# Nanobody edits against ribosomal protein uS8: a round-by-round walkthrough

The target is small ribosomal subunit protein uS8 from *Helicobacter acinonychis*, and the binder is a nanobody.

Target sequence: MVNDIIADSLTRLRNASMRRLEFTQLYYAKIVVSILEIFKEKGFIKDFNIKDKDKKQSVYVQLAYDEKGYSKISEVKRLSKPGRRVYKQKNELKRFKNGYGVIVVSTSKGVITNEEAYRQNVGGEVLCSIW

Starting binder sequence: QVQLVESGGGLVQAGDSLRVSCAGSGFFSRLKAMGWFRQAPGKEREFVASIVFDVWTLYADSVRGRFTISRDNAESMMYLQMNSLKPEDTAVYYCAADYASGFTSRRSESYDYWGQGTQVTVSS

Here is the predicted structure of the unmutated complex.
């Protein structure tokens, strides 16, 4: 049983990237899909897809690498955890890693990036960071 | 847990088409990846095509646009439609499969299950 499905998903992505795998599988959750949409848009993963198989939903991910074979993911970290939530105000969300990285934030406006949260004048729960 | 048997190989002329098939038994529908590899005499086995999670299809550059991989879970079959065949496509064609959820489809080491192969010969 998975107690923190976000942490599990990030660990699986990190491990697959370290092993230079082309594909990996994650457990399904709406929040995981929302995070992956951001990761894909920002180029940290190449693609993902959701499939029903044997009456279970699964998330399949195609990992991204540059032309030299280096992973597009340098680091991915779980921030807010069950039992120890982490929130930030909009003024703490303007920029991460000089703009090279992303913080994924759960806000009243949805699951969005730190820069989008800043533009929309909202703070929220910081789920994870990636660069 | 799965046994794989190829069929449909034969002798054809350059420019012809041929379909090779891979029949599976056992837990075919649970396979996460399936692919085709080929080996010409005196050469190493090389990647031809794969279908991963029933979502992505991948092809070697030498066959892209000419070959099409497909999979039919209801019939426990995988196919390779080979069009515009060239003498360079002459090889034994192997189907391969794997259940693992982490995967690199172009590497033969990623596949635990293999067929015995079917010969394709393309004469000029």
């Amino acid at each position: 049983m998975v107690n923190d499905i976000i942490a599990d998903s990030l660990t699986r992505l990190r491990n697959a990237s370290m092993r230079r795998l082309e594909f990996t599988q994650l457990y399904y959750a709406k929040i995981v899909v929302s995070i992956l949409e951001i990761f894909k848009e920002k180029g940290f993963i190449k693609d993902f897809n959701i499939k029903d198989k044997d009456k279970k939903q699964s998330v399949y991910v195609q990992l991204a690498y540059d032309e030299k074979g280096y992973s597009k993911i340098s680091e991915v970290k779980r921030l807010s955890k069950p039992g120890r939530r982490v929130y930030k105000q909009k003024n703490e969300l303007k920029r991460f890693k000089n703009g090279y990285g992303v913080i994924v934030v759960s806000t009243s406006k949805g699951v969005i990036t730190n820069e989008e949260a800043y533009r929309q004048n909202v703070g929220g729960e910081v789920l994870c960071s990636i660069w | 847990q799965v046994q794989l048997v190829e069929s449909g190989g034969g002798l054809v002329q350059a420019g012809d088409s041929l379909r090779v098939s891979c029949a599976g038994s056992g837990f075919f529908s649970r396979l996460k990846a399936m692919g085709w590899f080929r080996q010409a005499p005196g050469k190493e086995r090389e990647f031809v095509a794969s279908i991963v999670f029933d979502v992505w299809t991948l092809y070697a550059d030498s066959v892209r646009g000419r070959f099409t991989i497909s999979r039919d879970n209801a019939e426990s079959m995988m196919y390779l439609q080979m069009n515009s065949l060239k003498p360079e496509d002459t090889a034994v064609y192997y189907c391969a499969a794997d259940y693992a959820s982490g995967f690199t489809s172009r590497r033969s080491e990623s596949y635990d299950y293999w067929g015995q192969g079917t010969q394709v010969t393309v004469s000029s």

Every structure and every verdict on binding here is computed from a modelled interface, not measured in a lab. Binder residues are numbered straight along the chain shown, not by an antibody scheme.

## CDR2 at Phe23, Asn49 and Lys51

Round 1 is Val55His + Gly102Met, one edit in CDR2 and one in CDR3. Predicted outcome: a large loss of affinity, so the starting design stays the best design so far. In it, the binder's Val55 packs against the target's Asn49 and Lys51, while Gly102 only grazes Leu21, Phe23 and Thr24. With both edits in, the model finds no binding pose it trusts, so there are no new contacts to read. My inference is that His, being more polar than Val, suits that packing spot less well, but the pair can't be separated.

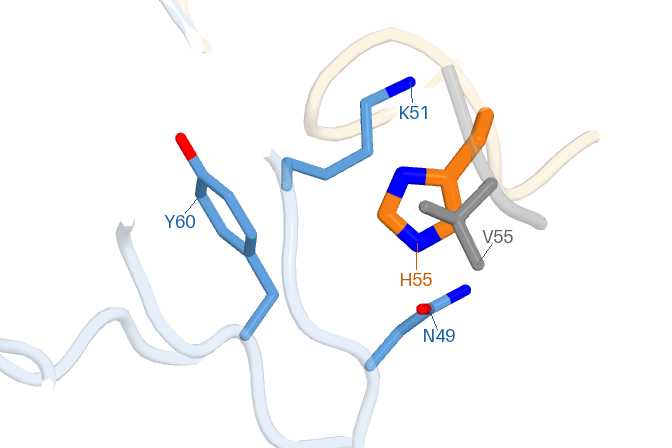
Close-up of Val55His, with the old side chain in gray, the new one in orange and the target's Asn49, Lys51 and Tyr60 in blue. These views use one predicted model apiece and draw its polar contacts as dashes; the text goes by what most predictions agree on, which may be fewer bonds.

Round 2 is Phe53Val + Asp54Tyr, two neighbours in CDR2. The double variant shows much poorer predicted binding, and neither edit is kept. Before the change, the binder's Phe53 packs on the target's Phe23 and Tyr60, and Asp54 makes light contact with Lys51 and Lys53. Afterwards the model can't place the binder with confidence. Val is smaller than Phe and has no aromatic ring, so it probably covers less of Phe23 and Tyr60. How much the loss of Asp54 adds is unknown.

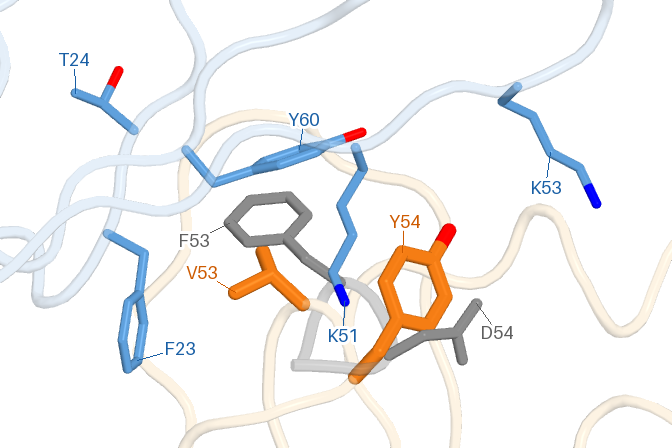
Close-up of Phe53Val and Asp54Tyr, with the target's Phe23, Thr24, Lys51, Lys53 and Tyr60.

Round 3 is Leu31Arg + Phe53Leu, pairing a CDR1 edit with another swap at position 53. If you make these two edits in this binder, predicted binding to the target goes down a lot, and the best design so far is unchanged. Leu31 has no steady contact with the target to begin with, whereas Phe53 has its packing on Phe23 and Tyr60. Once again no trustworthy pose comes out. Leu is greasy but not aromatic, so a likely reason is that it can't replace the ring, though Arg31 may share the blame.

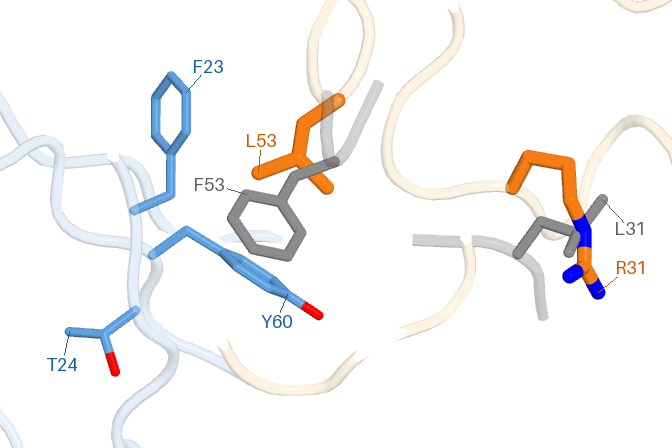
Close-up of Phe53Leu and Leu31Arg, with the target's Phe23, Thr24 and Tyr60.

## CDR3 along Glu22, and CDR2 again

Round 4 is Phe103Leu + Thr104Asp, side by side in CDR3. The variant's engagement with the target likely fades, and by a large margin, so both edits are dropped. In the best design so far, Phe103 pairs backbone to backbone with the target's Glu22 and Phe23, and the side chain of Thr104 hydrogen-bonds to the backbone of Glu22. The edited version gives no reliable pose. Asp brings a negative charge close to the negatively charged Glu22, and that repulsion is a plausible cause.

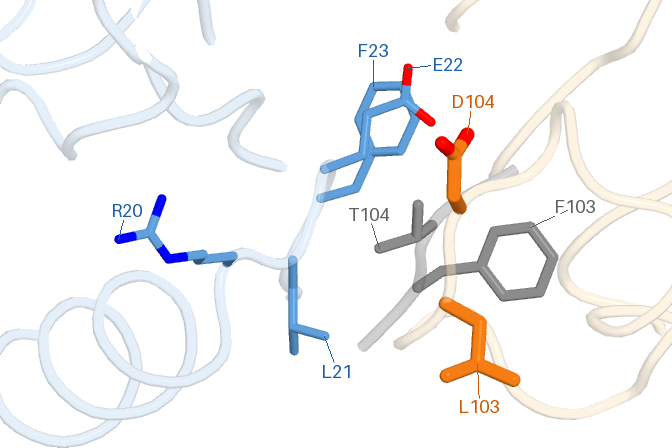
Close-up of Phe103Leu and Thr104Asp, with the target's Arg20, Leu21, Glu22 and Phe23.

Round 5 is Phe53Leu + Val55Thr, both in CDR2. Predicted outcome: a large loss of affinity, with nothing carried forward. This touches two packing residues at once: Phe53 on the target's Phe23 and Tyr60, and Val55 on Asn49 and Lys51. The model doesn't settle on a bound arrangement. Thr is close to Val in size but more polar, so together the two edits probably weaken the greasy side of CDR2. This round can't say which one matters more.

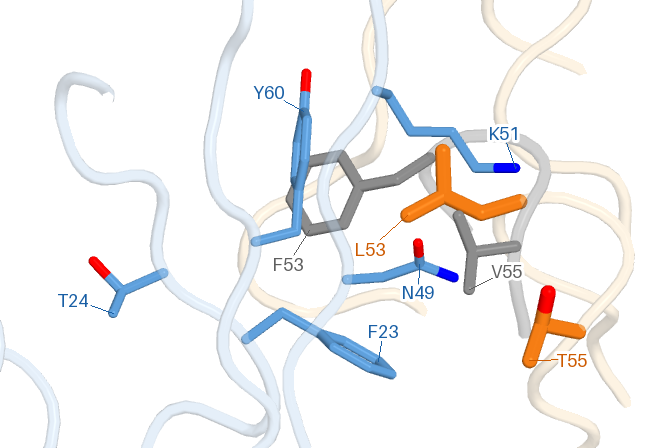
Close-up of Phe53Leu and Val55Thr, with the target's Phe23, Thr24, Asn49, Lys51 and Tyr60.

Round 6 is Lys32Phe + Phe53Gly, one edit in CDR1 and one in CDR2. The variant shows far poorer predicted binding, and the best design so far stands. Lys32 starts with a side-chain hydrogen bond to the target's Gln25, and Phe53 with its usual packing on Phe23 and Tyr60. No dependable pose survives the swap. Gly has no side chain to pack with, which likely hurts, but Phe32 also gives up a polar group beside Gln25.

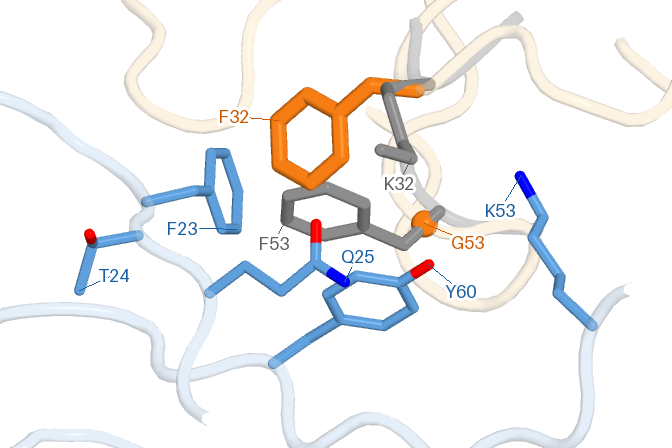
Close-up of Lys32Phe and Phe53Gly, with the target's Phe23, Thr24, Gln25, Lys53 and Tyr60.

Round 7 is Val52Leu + Thr104Trp, in CDR2 and CDR3. If you make these edits in this binder, binding is predicted to go down sharply, and neither is kept. Val52 packs on the target's Phe23, and Thr104 holds its hydrogen bond to the backbone of Glu22. With the edits, the model has no pose it can stand behind. Trp is far bulkier than Thr and may simply not fit there. Val52Leu is a much milder change, but it isn't tested alone.

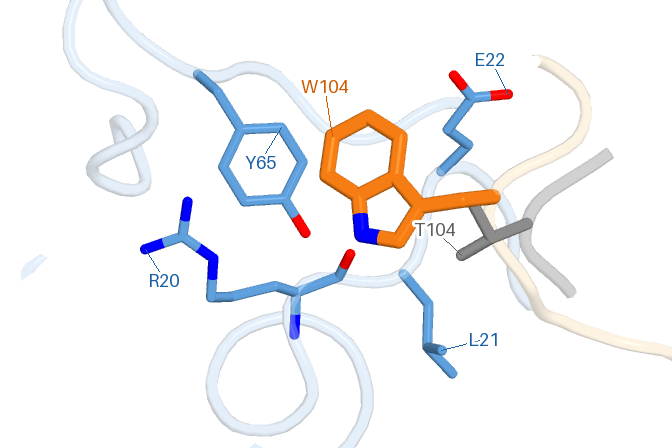
Close-up of Thr104Trp, with the target's Arg20, Leu21, Glu22 and Tyr65.

## Leu58, Ser101 and their neighbours

Round 8 is Leu58Met + Arg106His, in CDR2 and CDR3. The variant's engagement with the target likely weakens, a plain loss rather than a large one, and the best design so far stays put. This time there is a pose to compare. Met58 still packs on the target's Phe23, as Leu58 did, and His106 touches Glu22 as lightly as Arg106 did. The contacts don't explain the drop.

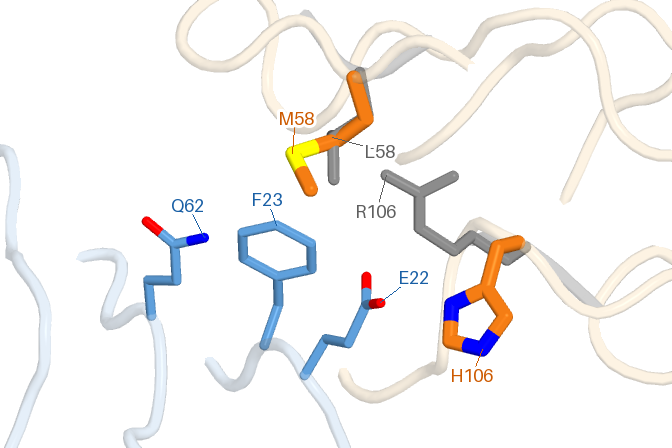
Close-up of Leu58Met and Arg106His, with the target's Glu22, Phe23 and Gln62.

Round 9 is Leu31Ile + Ser101Val, in CDR1 and CDR3. Predicted outcome: a loss of affinity, again plain, and both edits are discarded. Ile31 picks up a faint contact with the target's Lys53. Val101 still packs on Gln25, but the backbone-to-backbone hydrogen bond Ser101 had there is gone, and Phe103 loses its backbone pairing with Phe23. Val's extra bulk may disturb how CDR3 lies along the target.

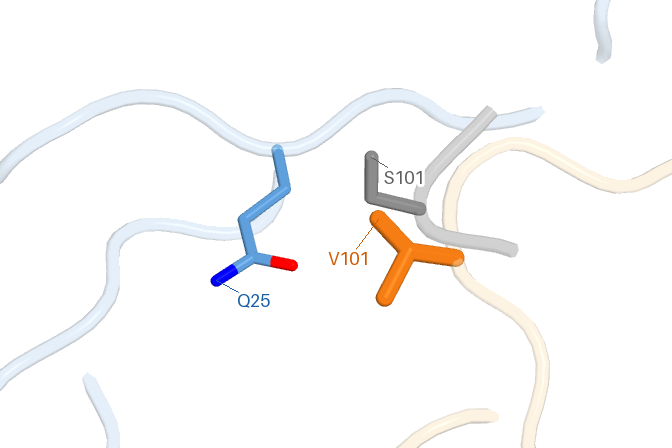
Close-up of Ser101Val, with the target's Gln25.

## CDR1 near Lys53, with positions 55, 104 and 107

Round 10 is Lys32Asn + Val55Ile, in CDR1 and CDR2. The variant shows better predicted binding, and both edits are carried forward as the new best design so far. Asn32 gives up the hydrogen bond Lys32 made to the target's Gln25, leaving only light contact with Gln25 and Lys53. Ile55 keeps the packing on Asn49 and Lys51 and adds Tyr60, probably because it is a little larger than Val. Asp54 also gains a backbone hydrogen bond to Lys51. How the benefit divides between the two edits is open.

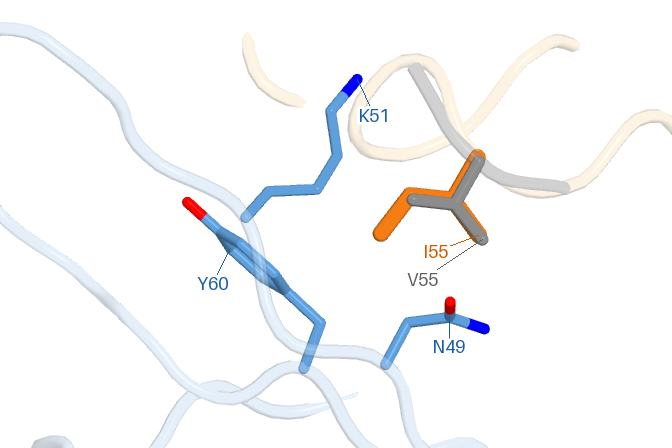
Close-up of Val55Ile, with the target's Asn49, Lys51 and Tyr60.

Round 11 is Ser29Arg + Arg107Pro, in CDR1 and CDR3. If you make these edits in this binder, predicted binding goes up, and both join the best design so far. The contacts hardly move: position 29 brushes the target's Lys53 before and after, and position 107 has no steady contact either way. Nothing at the interface accounts for the gain.

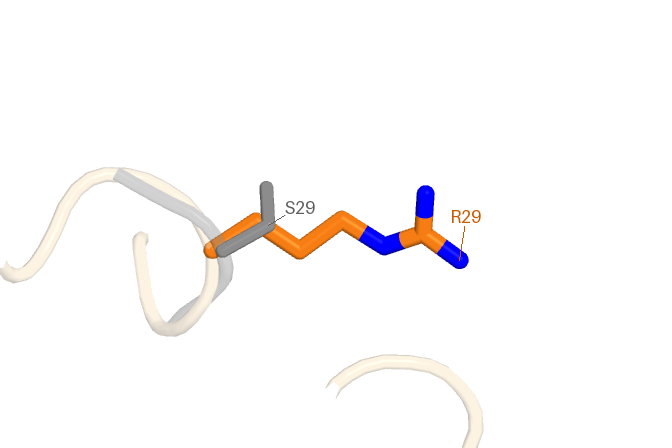
Close-up of Ser29Arg, where no target residue is close enough to be drawn.

Round 12 is Ala33Leu + Thr104Asn, in CDR1 and CDR3. The variant's engagement with the target likely strengthens, and both edits are kept in a new best design so far. Position 33 has no steady target contact with either residue. Thr104 was hydrogen-bonding to the backbone of the target's Arg20 and Glu22 and packing on Glu22. Asn104 keeps those hydrogen bonds and packs on Leu21 instead, while neighbouring Phe103 now packs on Phe23. Asn is small, polar and uncharged like Thr, which probably lets it fill the same role.

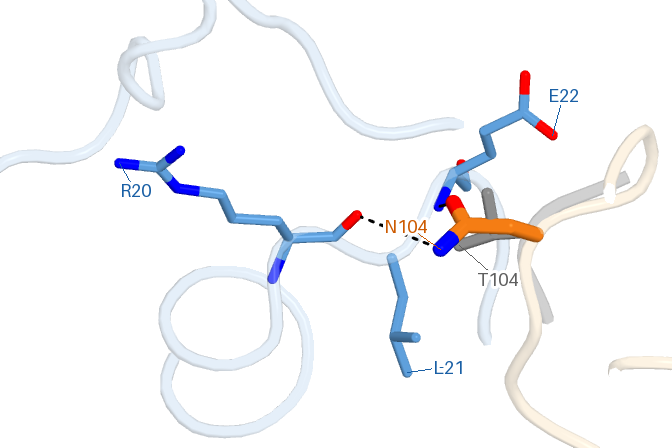
Close-up of Thr104Asn, with the target's Arg20, Leu21 and Glu22.

Round 13 is Arg30Ser + Ile55Val, in CDR1 and CDR2. Predicted outcome: no real change in affinity, so the best design so far keeps Arg30 and Ile55. Ser30 still brushes the target's Lys53 but no longer reaches Asp54. Val55 holds on to Asn49 and Lys51 and loses Tyr60, while Phe53 gains packing on Gln25. These small gains and losses may roughly cancel.

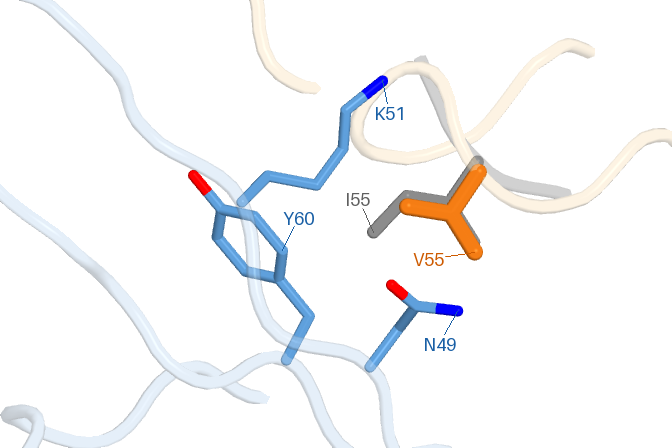
Close-up of Ile55Val, with the target's Asn49, Lys51 and Tyr60.

Round 14 is Arg29Ser + Ile55Val, which returns both positions to their starting residues. The variant shows essentially unchanged predicted binding, and the best design so far stays as it is. The backbone hydrogen bond from Arg29 to the target's Lys53 fades to a light touch with Ser29, and Val55 again lets go of Tyr60 while packing on Asn49 and Lys51. Val and Ile are both greasy and similar in size, so either probably serves at 55.

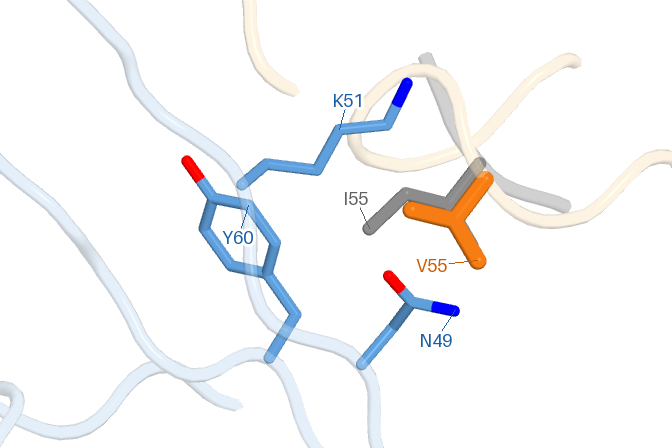
Close-up of Ile55Val, here from the round with Arg29Ser, with the target's Asn49, Lys51 and Tyr60.

Round 15 is Arg30Met + Asn32Glu, both in CDR1. If you make these edits in this binder, binding is predicted to go down by a large margin, and neither is kept. On paper there are gains: Glu32 forms a salt bridge with the target's Lys53, Arg106 forms one with Glu22, and Phe53 gets a backbone hydrogen bond to Lys51. But Ser101 loses both its backbone pairing and its packing on Gln25, Phe53 loses Thr24, and Met30 has no steady contact. The new charge pairs probably don't make up for those losses.

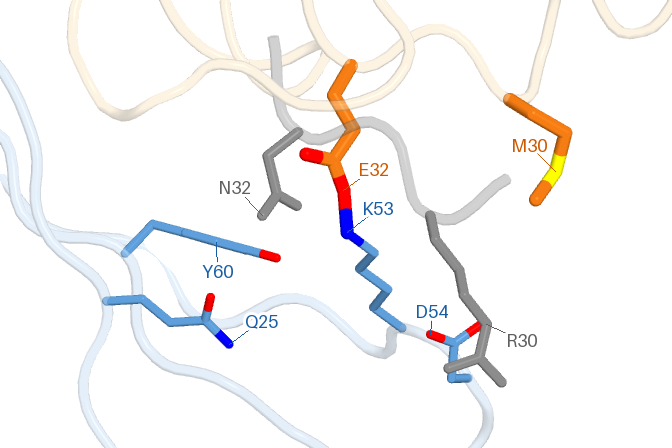
Close-up of Asn32Glu and Arg30Met, with the target's Gln25, Lys53, Asp54 and Tyr60.

Round 16 is Arg30Leu + Asn104Asp, in CDR1 and CDR3. The variant's engagement with the target likely fades, again by a large margin, and the best design so far is unchanged. Arg30 had only light contact with the target's Lys53 and Asp54, while Asn104 was bonded to the backbone of Arg20 and Glu22 and packed on Leu21. The model offers no credible pose for the pair. As with Thr104Asp, a negative charge near Glu22 is the likely problem, though Leu30 isn't ruled out.

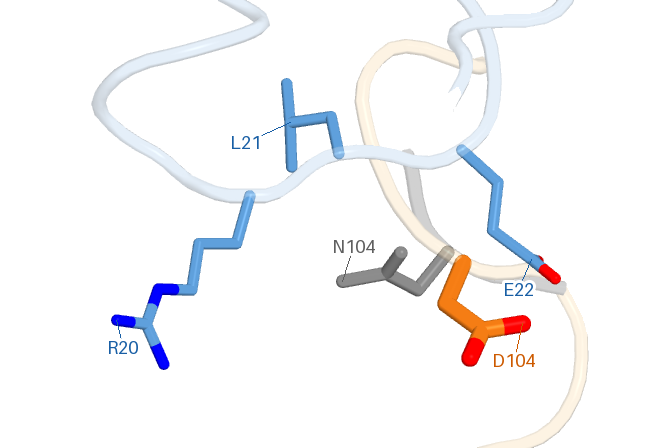
Close-up of Asn104Asp, laid onto the earlier design's pose, with the target's Arg20, Leu21 and Glu22.

The overall best is therefore the design from round 12, predicted to bind far better than the start. It carries Ser29Arg, Lys32Asn, Ala33Leu, Val55Ile, Thr104Asn and Arg107Pro.

Best design sequence: QVQLVESGGGLVQAGDSLRVSCAGSGFFRRLNLMGWFRQAPGKEREFVASIVFDIWTLYADSVRGRFTISRDNAESMMYLQMNSLKPEDTAVYYCAADYASGFNSRPSESYDYWGQGTQVTVSS

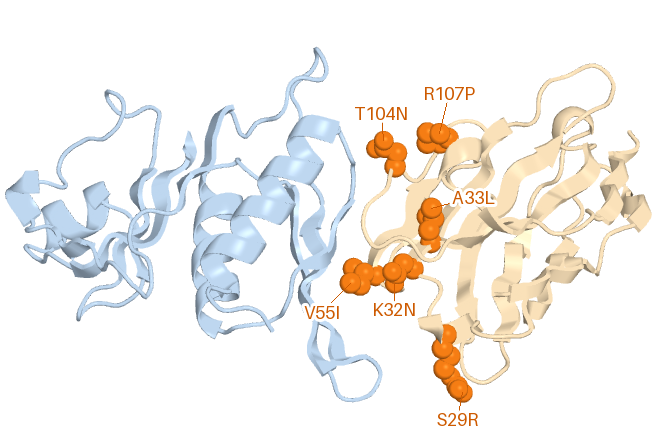
The whole final complex, with the target in pale blue, the binder in pale orange and the side chains that differ from the start as orange spheres.

## What this target wants from a binder

The predictions favor a greasy CDR2 over the target's Phe23 and Tyr60. Keep Phe53: Val, Leu and Gly there all came with large predicted losses, though always alongside a second edit. At 55, use Val or Ile; His and Thr appeared only in variants that fared far worse. Trp56 has the broadest packing, from Phe23 to Val61, plus a hydrogen bond to Asp47. It was never varied, so leaving it alone is caution, not a tested result.

In CDR3, the predictions favor a small, polar, uncharged side chain at 104, where Thr and Asn both reach the target's backbone. Avoid Asp, which sat in two heavily losing pairs, and probably Trp. Keep Ser101 and Phe103, whose backbones pair with the target's strand.

In CDR1, Asn32 is part of the best design, while Phe and Glu there came with large losses, each in a pair. Position 29 seems to accept Ser or Arg. A new salt bridge isn't enough if the CDR3 pairing goes with it.